Mutations in a helical minibinder against a Rhodobacterales LPS-assembly lipoprotein

A phenylalanine on a β-strand marks the site on the target, an LPS-assembly lipoprotein from Rhodobacterales. Nearby strands mix hydrophobic side chains with arginines, and a helix extends the surface.

Target sequence: MWWRRATEALVGWVKPNLRRATRWVAPALLLAACGFAPLYGPGGPGDTLHGQIEIAEPTTENEFEFVARVETRLGRAAAAPMRLDYTITTRSDGLAITADQETQRYNLIGEVRYQVTDTTTGNVLSTGQTNSFTSFSATGTTVATTTAERDARKRLMVILADQAVTHLLASAETFLP

Starting binder, 68 residues in two helices: RQIIREGLELMAQQLQQNIDNFQRMQQQMRENGNEDNERSREAIERMREMIISQLIQIIPPVRIILAA

In silico complex, binder last:
């Protein structure tokens, strides 16, 4: 074995990009090793939650859009064995500002905290948090900017709902029989 | 399995859209001369951190697909 050539290669391989790539592979392998433990049986598909979760009634426009998307993915359910509760927060930042102090673009940031409970026992089965952002242009009339903001809020709610649903489906094996 | 794969594809598309939005925001701030102040640098770093957070959120569904 030619360890002297390996030593010289190590001196030439101090570049951060190669080390960064190696470091990413190691965490991925560790995550894979931990991730196969919950359901050892082949063909155990605990991956569908359709009709199994009742979603808390929305009271705001953001909540209506979020719930509408979740129900599109998971189906509407009444008297379901599980319940999804959620809290939605949003914030907007005006960032691209002209010399005349006019904001040309906003960043809209959202977060959803959610919880799944067993409706019979009241036990918490799963919790999580998702966040995302979108942006919209403020160049144009006031009406155009208001419309762009409303559309961006709808898009943001769809993104957050899709994240939440996908995470629930990915974790279903940990809280379904 | 298909449902989780479809969800992963949606998350990937949404992440790409946010990367594009970040690039457009950076370009517009550069054109306005905003990029040299402290608030602009902090906002850019915050958006970068949110993109990394979205990337991390892809891990759970990827684990399920790889376990198949």

All structures and binding effects here are computed rather than measured, and may be mistaken.

Both binder helices initially meet that phenylalanine, target F133, and reach the target helix spanning I159 to A170. Each variant carries mutations in the binder and is compared with the parent, the best design up to that point.

1. R to S at position 1 and I to E at position 3 alter the binder's N-terminus. R1 has no lasting contact, while I3 rests on target L169. The predicted effect on binding is a probable improvement. E3 retains target L169 and adds G46, which S1 also grazes. The wider contact may outweigh the like charge of target D47 near E3, though the mutations are not tested separately. Both are kept.

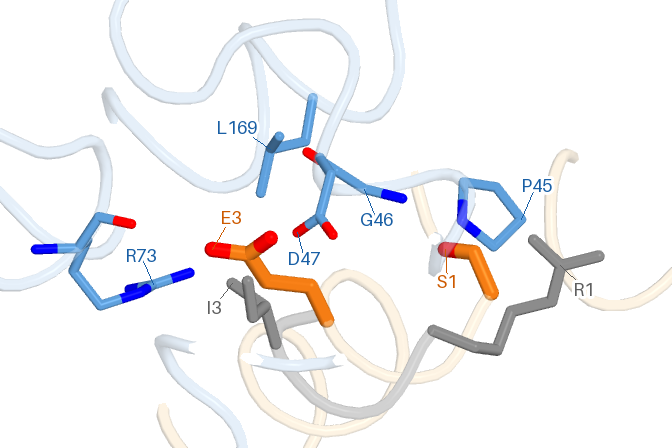
Binder I to E at position 3 and R to S at position 1, with old side chains gray, new ones orange, and target P45, G46, D47, R73 and L169 blue. Throughout, dashed lines are the polar contacts of just the one model drawn; the text follows the consensus of the predictions, so the two can differ.

2. M to L at position 11 and N to L at position 21 lie in helix 1. M11 contacts target Q163 and T166, and N21 only brushes target R105, T134 and S135. The computed verdict is beneficial. The binder shifts, L11 adds target D162, and L21 settles on target F133 and S135. Extra nonpolar contact plausibly offsets the links lost from binder M29 to target A96 and from binder N32 to target Q104. Both leucines are carried forward.

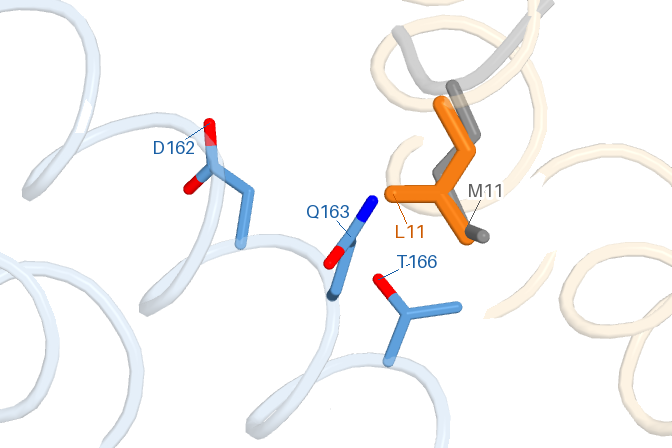
M to L at position 11 beside target D162, Q163 and T166, with the old binder laid onto the new pose.

3. M to F at position 25 replaces a helix 1 residue lying against target L95 and R105. With this mutation, the complex is expected to be more stable. F25 keeps both partners and reaches target S135, suggesting that a broad, rigid ring covers these strands better than a flexible chain. In the adjusted pose, binder L21 gains target T134, and binder Q54 moves its hydrogen bond from target S132 to the N131 backbone. F25 joins the parent.

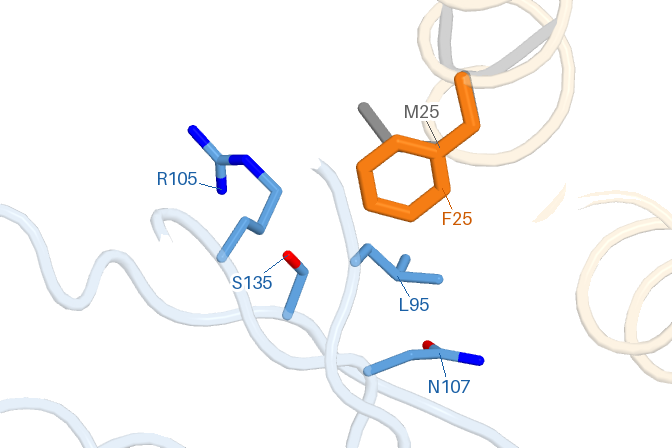
M to F at position 25 among target L95, R105, N107 and S135, with the old binder laid onto the new pose.

4. Q to N at position 54 shortens the helix 2 amide that bonds to the target N131 backbone. The mutant is classed as neutral in predicted affinity. N54 makes the same bond, which may be why little changes, although binder S53 and Q57 lose hydrogen bonds to target N131 and Q129, respectively. The parent stands.

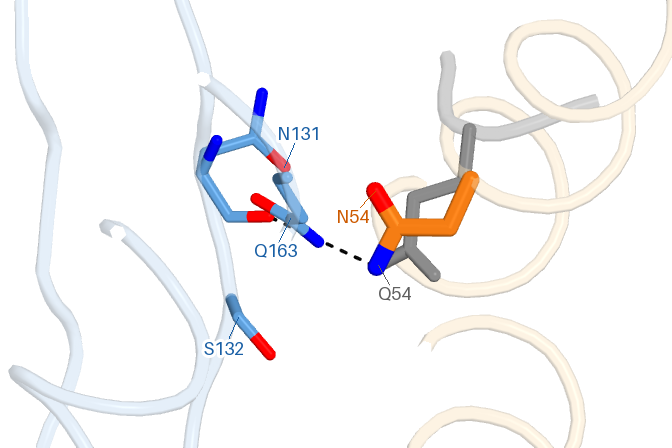
Q to N at position 54 near target N131, S132 and Q163.

5. This variant combines R to E at position 24, R to Q at positions 39 and 46, and P to V at position 61. R24, in helix 1, has no steady partner. In helix 2, R39 touches target I97, and P61 touches target T166 and A170. Binder R46 lies on target I109 and forms a salt bridge with D93, but sits near the positive R91. The set is annotated as affinity-enhancing in the prediction. E24 forms a salt bridge with target R105, Q39 hydrogen-bonds to the target G94 backbone, Q46 bonds to target R91, and V61 keeps the proline's contacts. A better charge match to the target's arginines is a likely reason, but no single mutation can be credited. All four are retained.

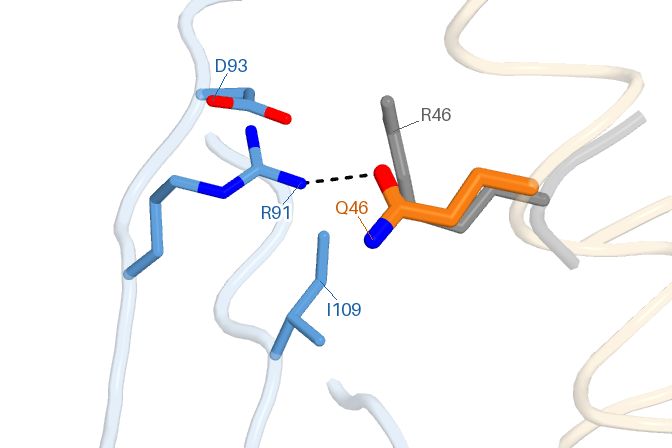
R to Q at position 46 with target R91, D93 and I109.

6. I to A at position 4 and L to I at position 11 change helix 1, where I4 contacts target P45 and L169, and L11 contacts target Q163 and T166. The modelled effect is a probable impairment, and a large one. A4 touches target L169 and A170 but not P45, I11 adds target D162, and binder E3 leaves target L169 and nears the like charge of D47. Lost bulk at position 4 or β-branching at position 11 may unsettle the helix. Neither is kept.

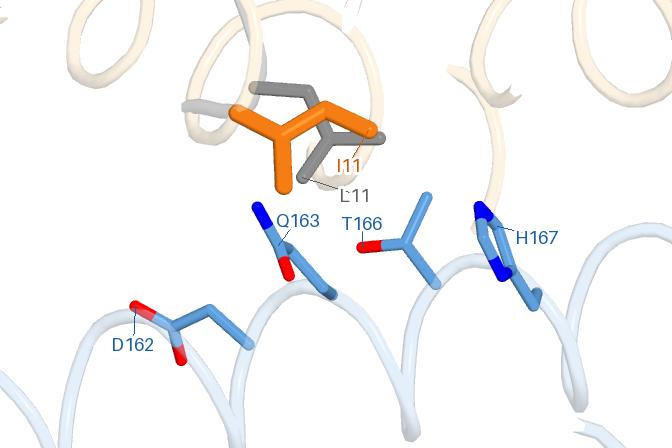
L to I at position 11 against target D162, Q163, T166 and H167.

7. M to I at position 50 accompanies A to Q at position 68. M50, in helix 2, lies on target I109, N131 and F133, while the terminal A68 has no regular partner. The predicted verdict is beneficial. I50 exchanges target I109 for S132, binder Q46 takes over the I109 contact, and binder Q54 regains its bond to target S132. Because Q68 remains free, a closer fit around position 50 is the likelier cause, though it is not isolated. Both enter the parent.

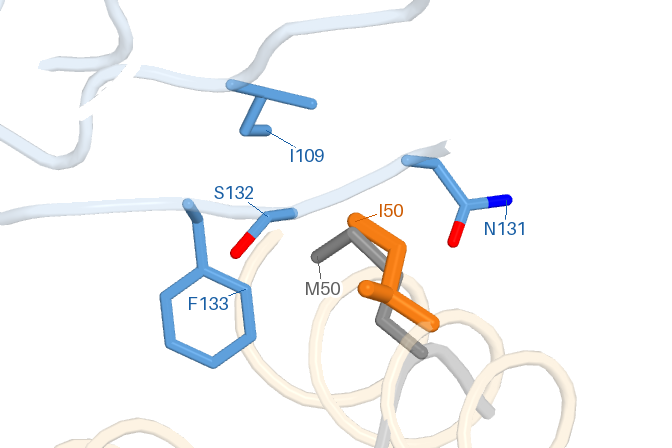
M to I at position 50 with target I109, N131, S132 and F133.

8. G to I at position 7 is paired with Q to E at position 68. G7, in helix 1, skims target R73 and T166, and Q68 has no stable contact. Given these mutations, the complex is predicted to be far less stable. I7 presses on target T166 and E68 stays free. As the binder moves, its I4, Q14 and V61 lose target L169, D162 and A170, respectively. The larger side chain may wedge the helices apart, although the terminal charge could contribute. Both are discarded.

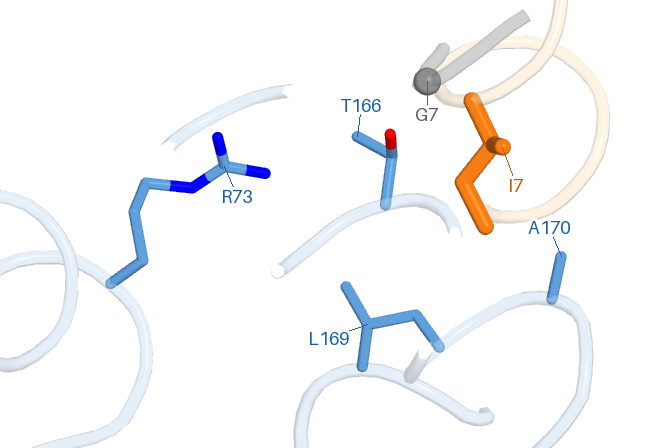
G to I at position 7 facing target R73, T166, L169 and A170.

9. I to M at position 51 and A to F at position 67 fall in helix 2. I51 touches target F133, whereas A67 has no lasting contact. The computed classification is affinity-neutral. M51 still meets target F133 and F67 finds no partner, so either nonpolar chain seems adequate at position 51. The parent is unchanged.

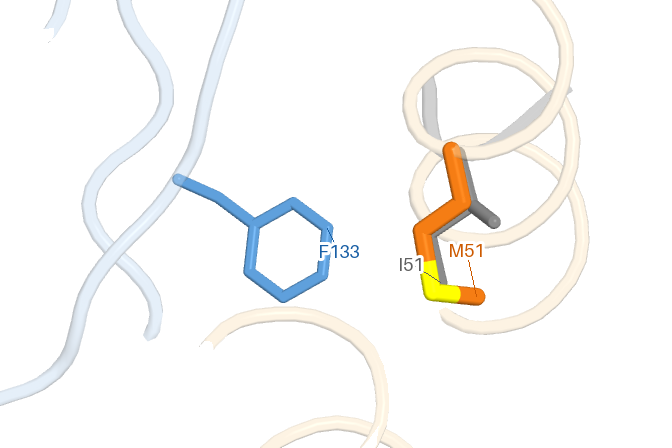
I to M at position 51 next to target F133.

10. Q to A at position 14 and A to G at position 43 trim one residue in each helix. Q14 rests on target I159 and hydrogen-bonds to D162, and A43 grazes target D93 and L95. The pair is annotated as neutral for predicted affinity. A14 keeps target I159 without the bond, and G43 still brushes target L95. New contact between binder L10 and target D162 may compensate. Neither is adopted.

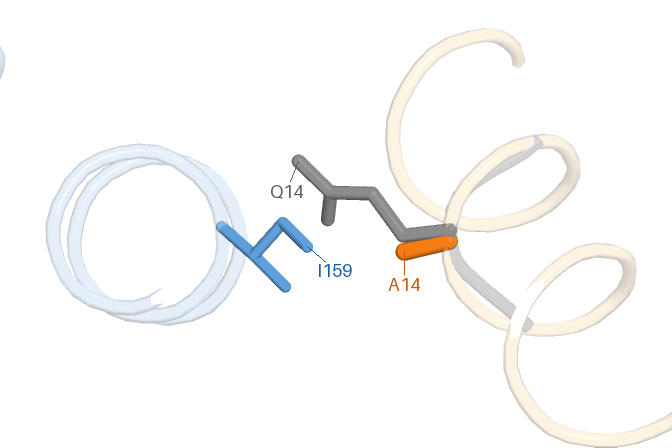
Q to A at position 14 beside target I159, with the old binder laid onto the new pose.

11. N to E at position 32 alters a residue late in helix 1 that leans on target I97 and bonds to its backbone. The modelled result is probably a wash. E32 only skims target A96 and I97, and binder F25 loses target R105. The contacts do not explain why these losses cost so little. N32 stays.

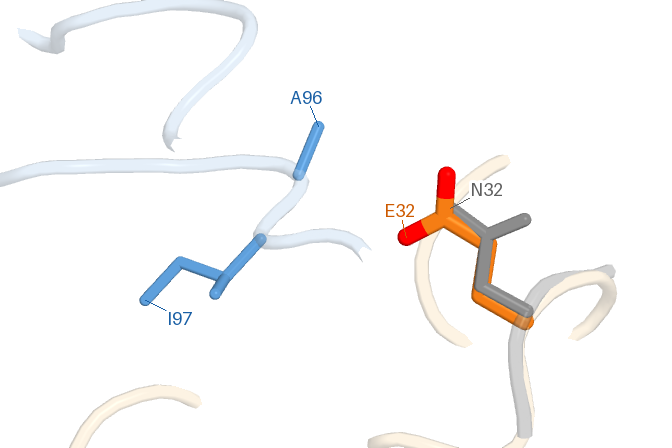
N to E at position 32 near target A96 and I97, with the old binder laid onto the new pose.

12. R to G at position 5 and Q to D at position 14 both lie in helix 1. R5 has no steady partner, and Q14 engages target I159 and D162. The computed verdict is inconsequential. G5 remains free, while D14 keeps target I159 but loses the D162 bond, and binder L10 again meets that aspartate. As with alanine, the bond appears dispensable. The parent is retained.

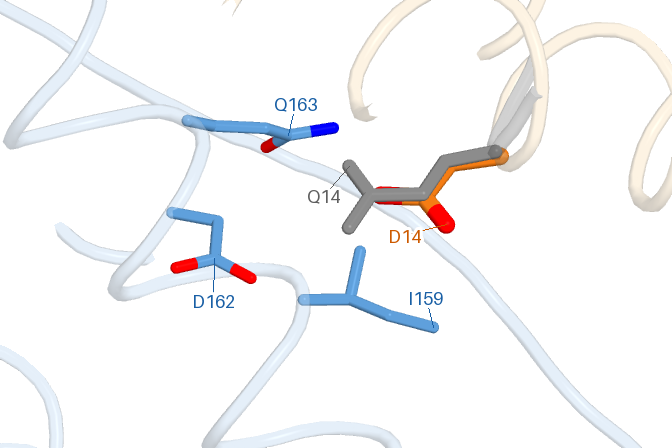
Q to D at position 14 with target I159, D162 and Q163.

13. M to V at position 47 and I to L at position 51 change adjacent turns of helix 2. Both old residues contact target F133, and M47 also reaches target N107. With this pair, the complex is expected to be less stable. V47 and L51 both keep target F133, but N107 is lost, and new hydrogen bonds from binder N32 to target A96 and Q104 do not make up the difference. Short, β-branched valine may fill the space poorly, though L51 could share responsibility. Both are dropped.

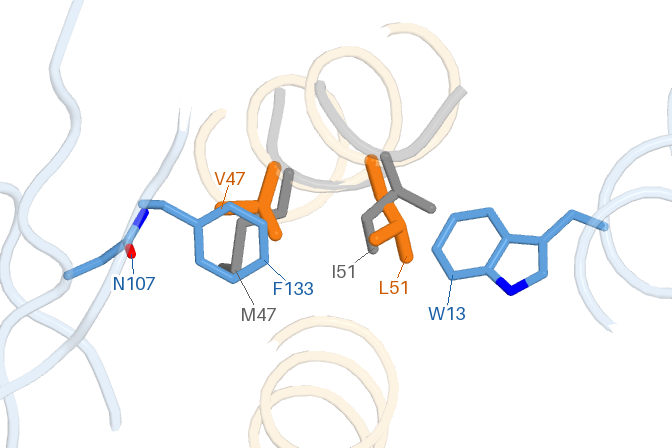
M to V at position 47 and I to L at position 51 near target W13, N107 and F133, with the old binder laid onto the new pose.

14. L to I at position 8 comes with Q to E at position 68. L8, in helix 1, lightly touches target T166, and Q68 is free. The mutant is classed as affinity-reducing in the prediction. The pose shifts, yet I8 makes the same marginal contact and E68 gains none, so the contacts leave this result unexplained. Neither is carried forward.

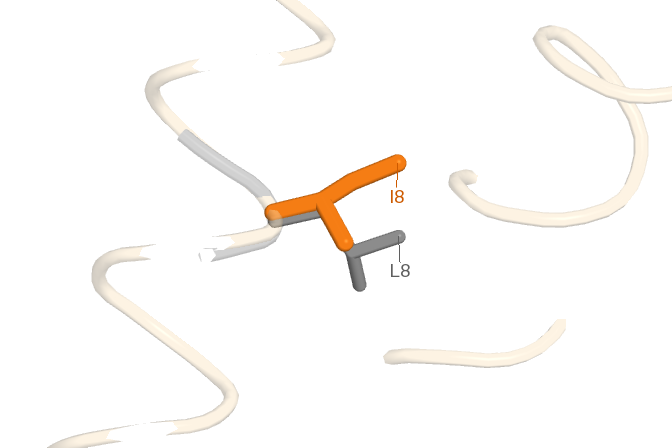
L to I at position 8, with no target residue close enough to be drawn.

15. Q to N at position 54 is tried on the current parent, where Q54 bonds to target S132 and the N131 backbone. The computed annotation is affinity-neutral. N54 keeps the backbone bond and replaces target S132 with bonds to the N131 and Q163 side chains, apparently an even trade. Q54 remains.

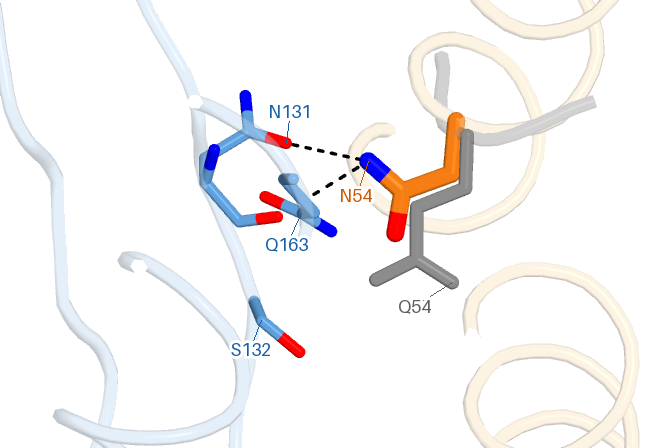
Q to N at position 54 among target N131, S132 and Q163.

16. This variant has L to V at positions 10 and 66, N to V at position 34, and Q to N at position 68. L10 grazes target R69, R73 and D162, and N34, in the connecting loop, bonds to the backbone of target A96 and I97. Binder L66 and Q68 have no regular partners. The prediction is a probable wash. V10 rests on target D162 and V34 on target I97, V66 stays free, and N68 brushes target Y40. The added packing may balance the lost bonds. None is kept.

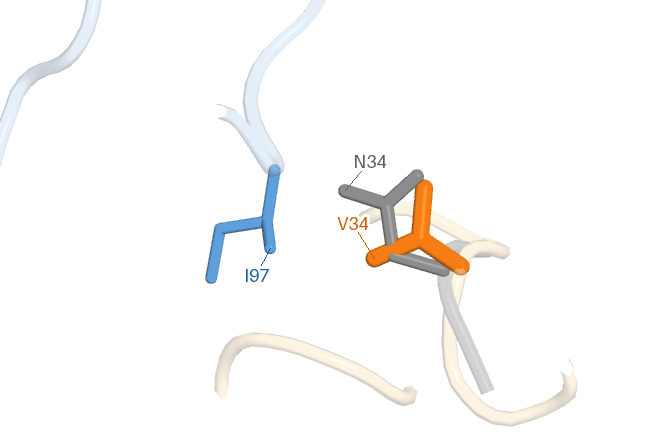
N to V at position 34 beside target I97, with the old binder laid onto the new pose.

17. Q to S at position 46 and M to L at position 47 alter neighbors in helix 2. Q46 bonds to target R91 and touches I109, while M47 spans target N107 and F133. The modelled verdict is inconsequential. S46 preserves the bond, L47 covers target I109 and F133, and binder I50 also gains I109. Contact with target N107 thus seems replaceable by other packing. The parent stands.

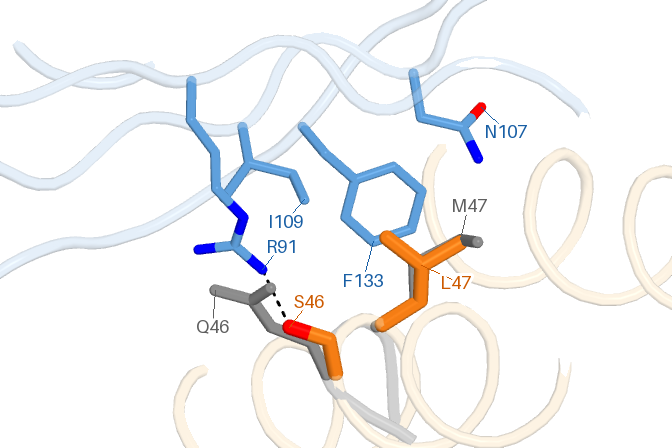
M to L at position 47 and Q to S at position 46 with target R91, N107, I109 and F133, the old binder laid onto the new pose.

The best design overall is variant 7, which also carries the mutations of variants 1, 2, 3 and 5. It is predicted to bind far better than the starting binder, and its interface is modelled with confidence.

Final sequence: SQEIREGLELLAQQLQQNIDLFQEFQQQMRENGNEDNEQSREAIEQMREIIISQLIQIIPVVRIILAQ

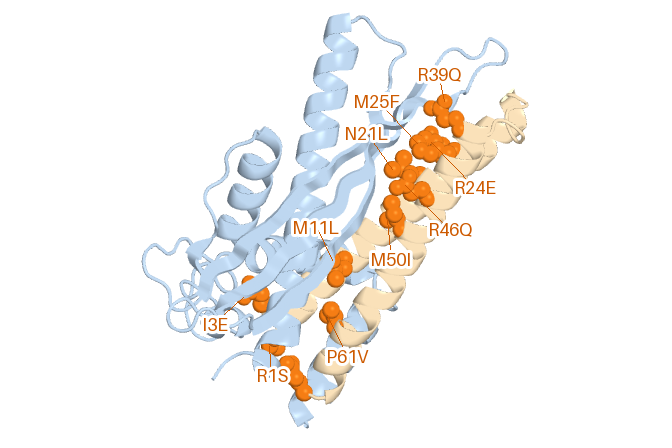
The whole final complex, with the target pale blue, the binder pale orange, and side chains that differ from the start as orange spheres.

The predictions favor a binder that surrounds target F133 with nonpolar side chains, here L21, M47, I50 and I51, and lays an aromatic ring at position 25 over target L95 and R105. Amides at binder positions 18 and 54 supply hydrogen bonds along target N131 to F133. Facing the target's arginines, the favored designs carry an acid at position 24 for R105 and a neutral polar residue at position 46 for R91, in place of arginines of their own. Along the target helix, they use hydrophobic binder residues I4, L11, V61 and I64, with glycine at position 7.

Binder positions 14, 32, 34 and 43 appear tolerant of the substitutions tried, and position 54 accepts either amide. The predictions most strongly disfavor variants with bulk at position 7, or with a trimmed position 4 and β-branching at position 11. They also disfavor valine at 47 with leucine at 51, and isoleucine at 8 with glutamate at 68. That glutamate accompanies the position 7 mutation too, and each of these cautions rests on mutations made in pairs.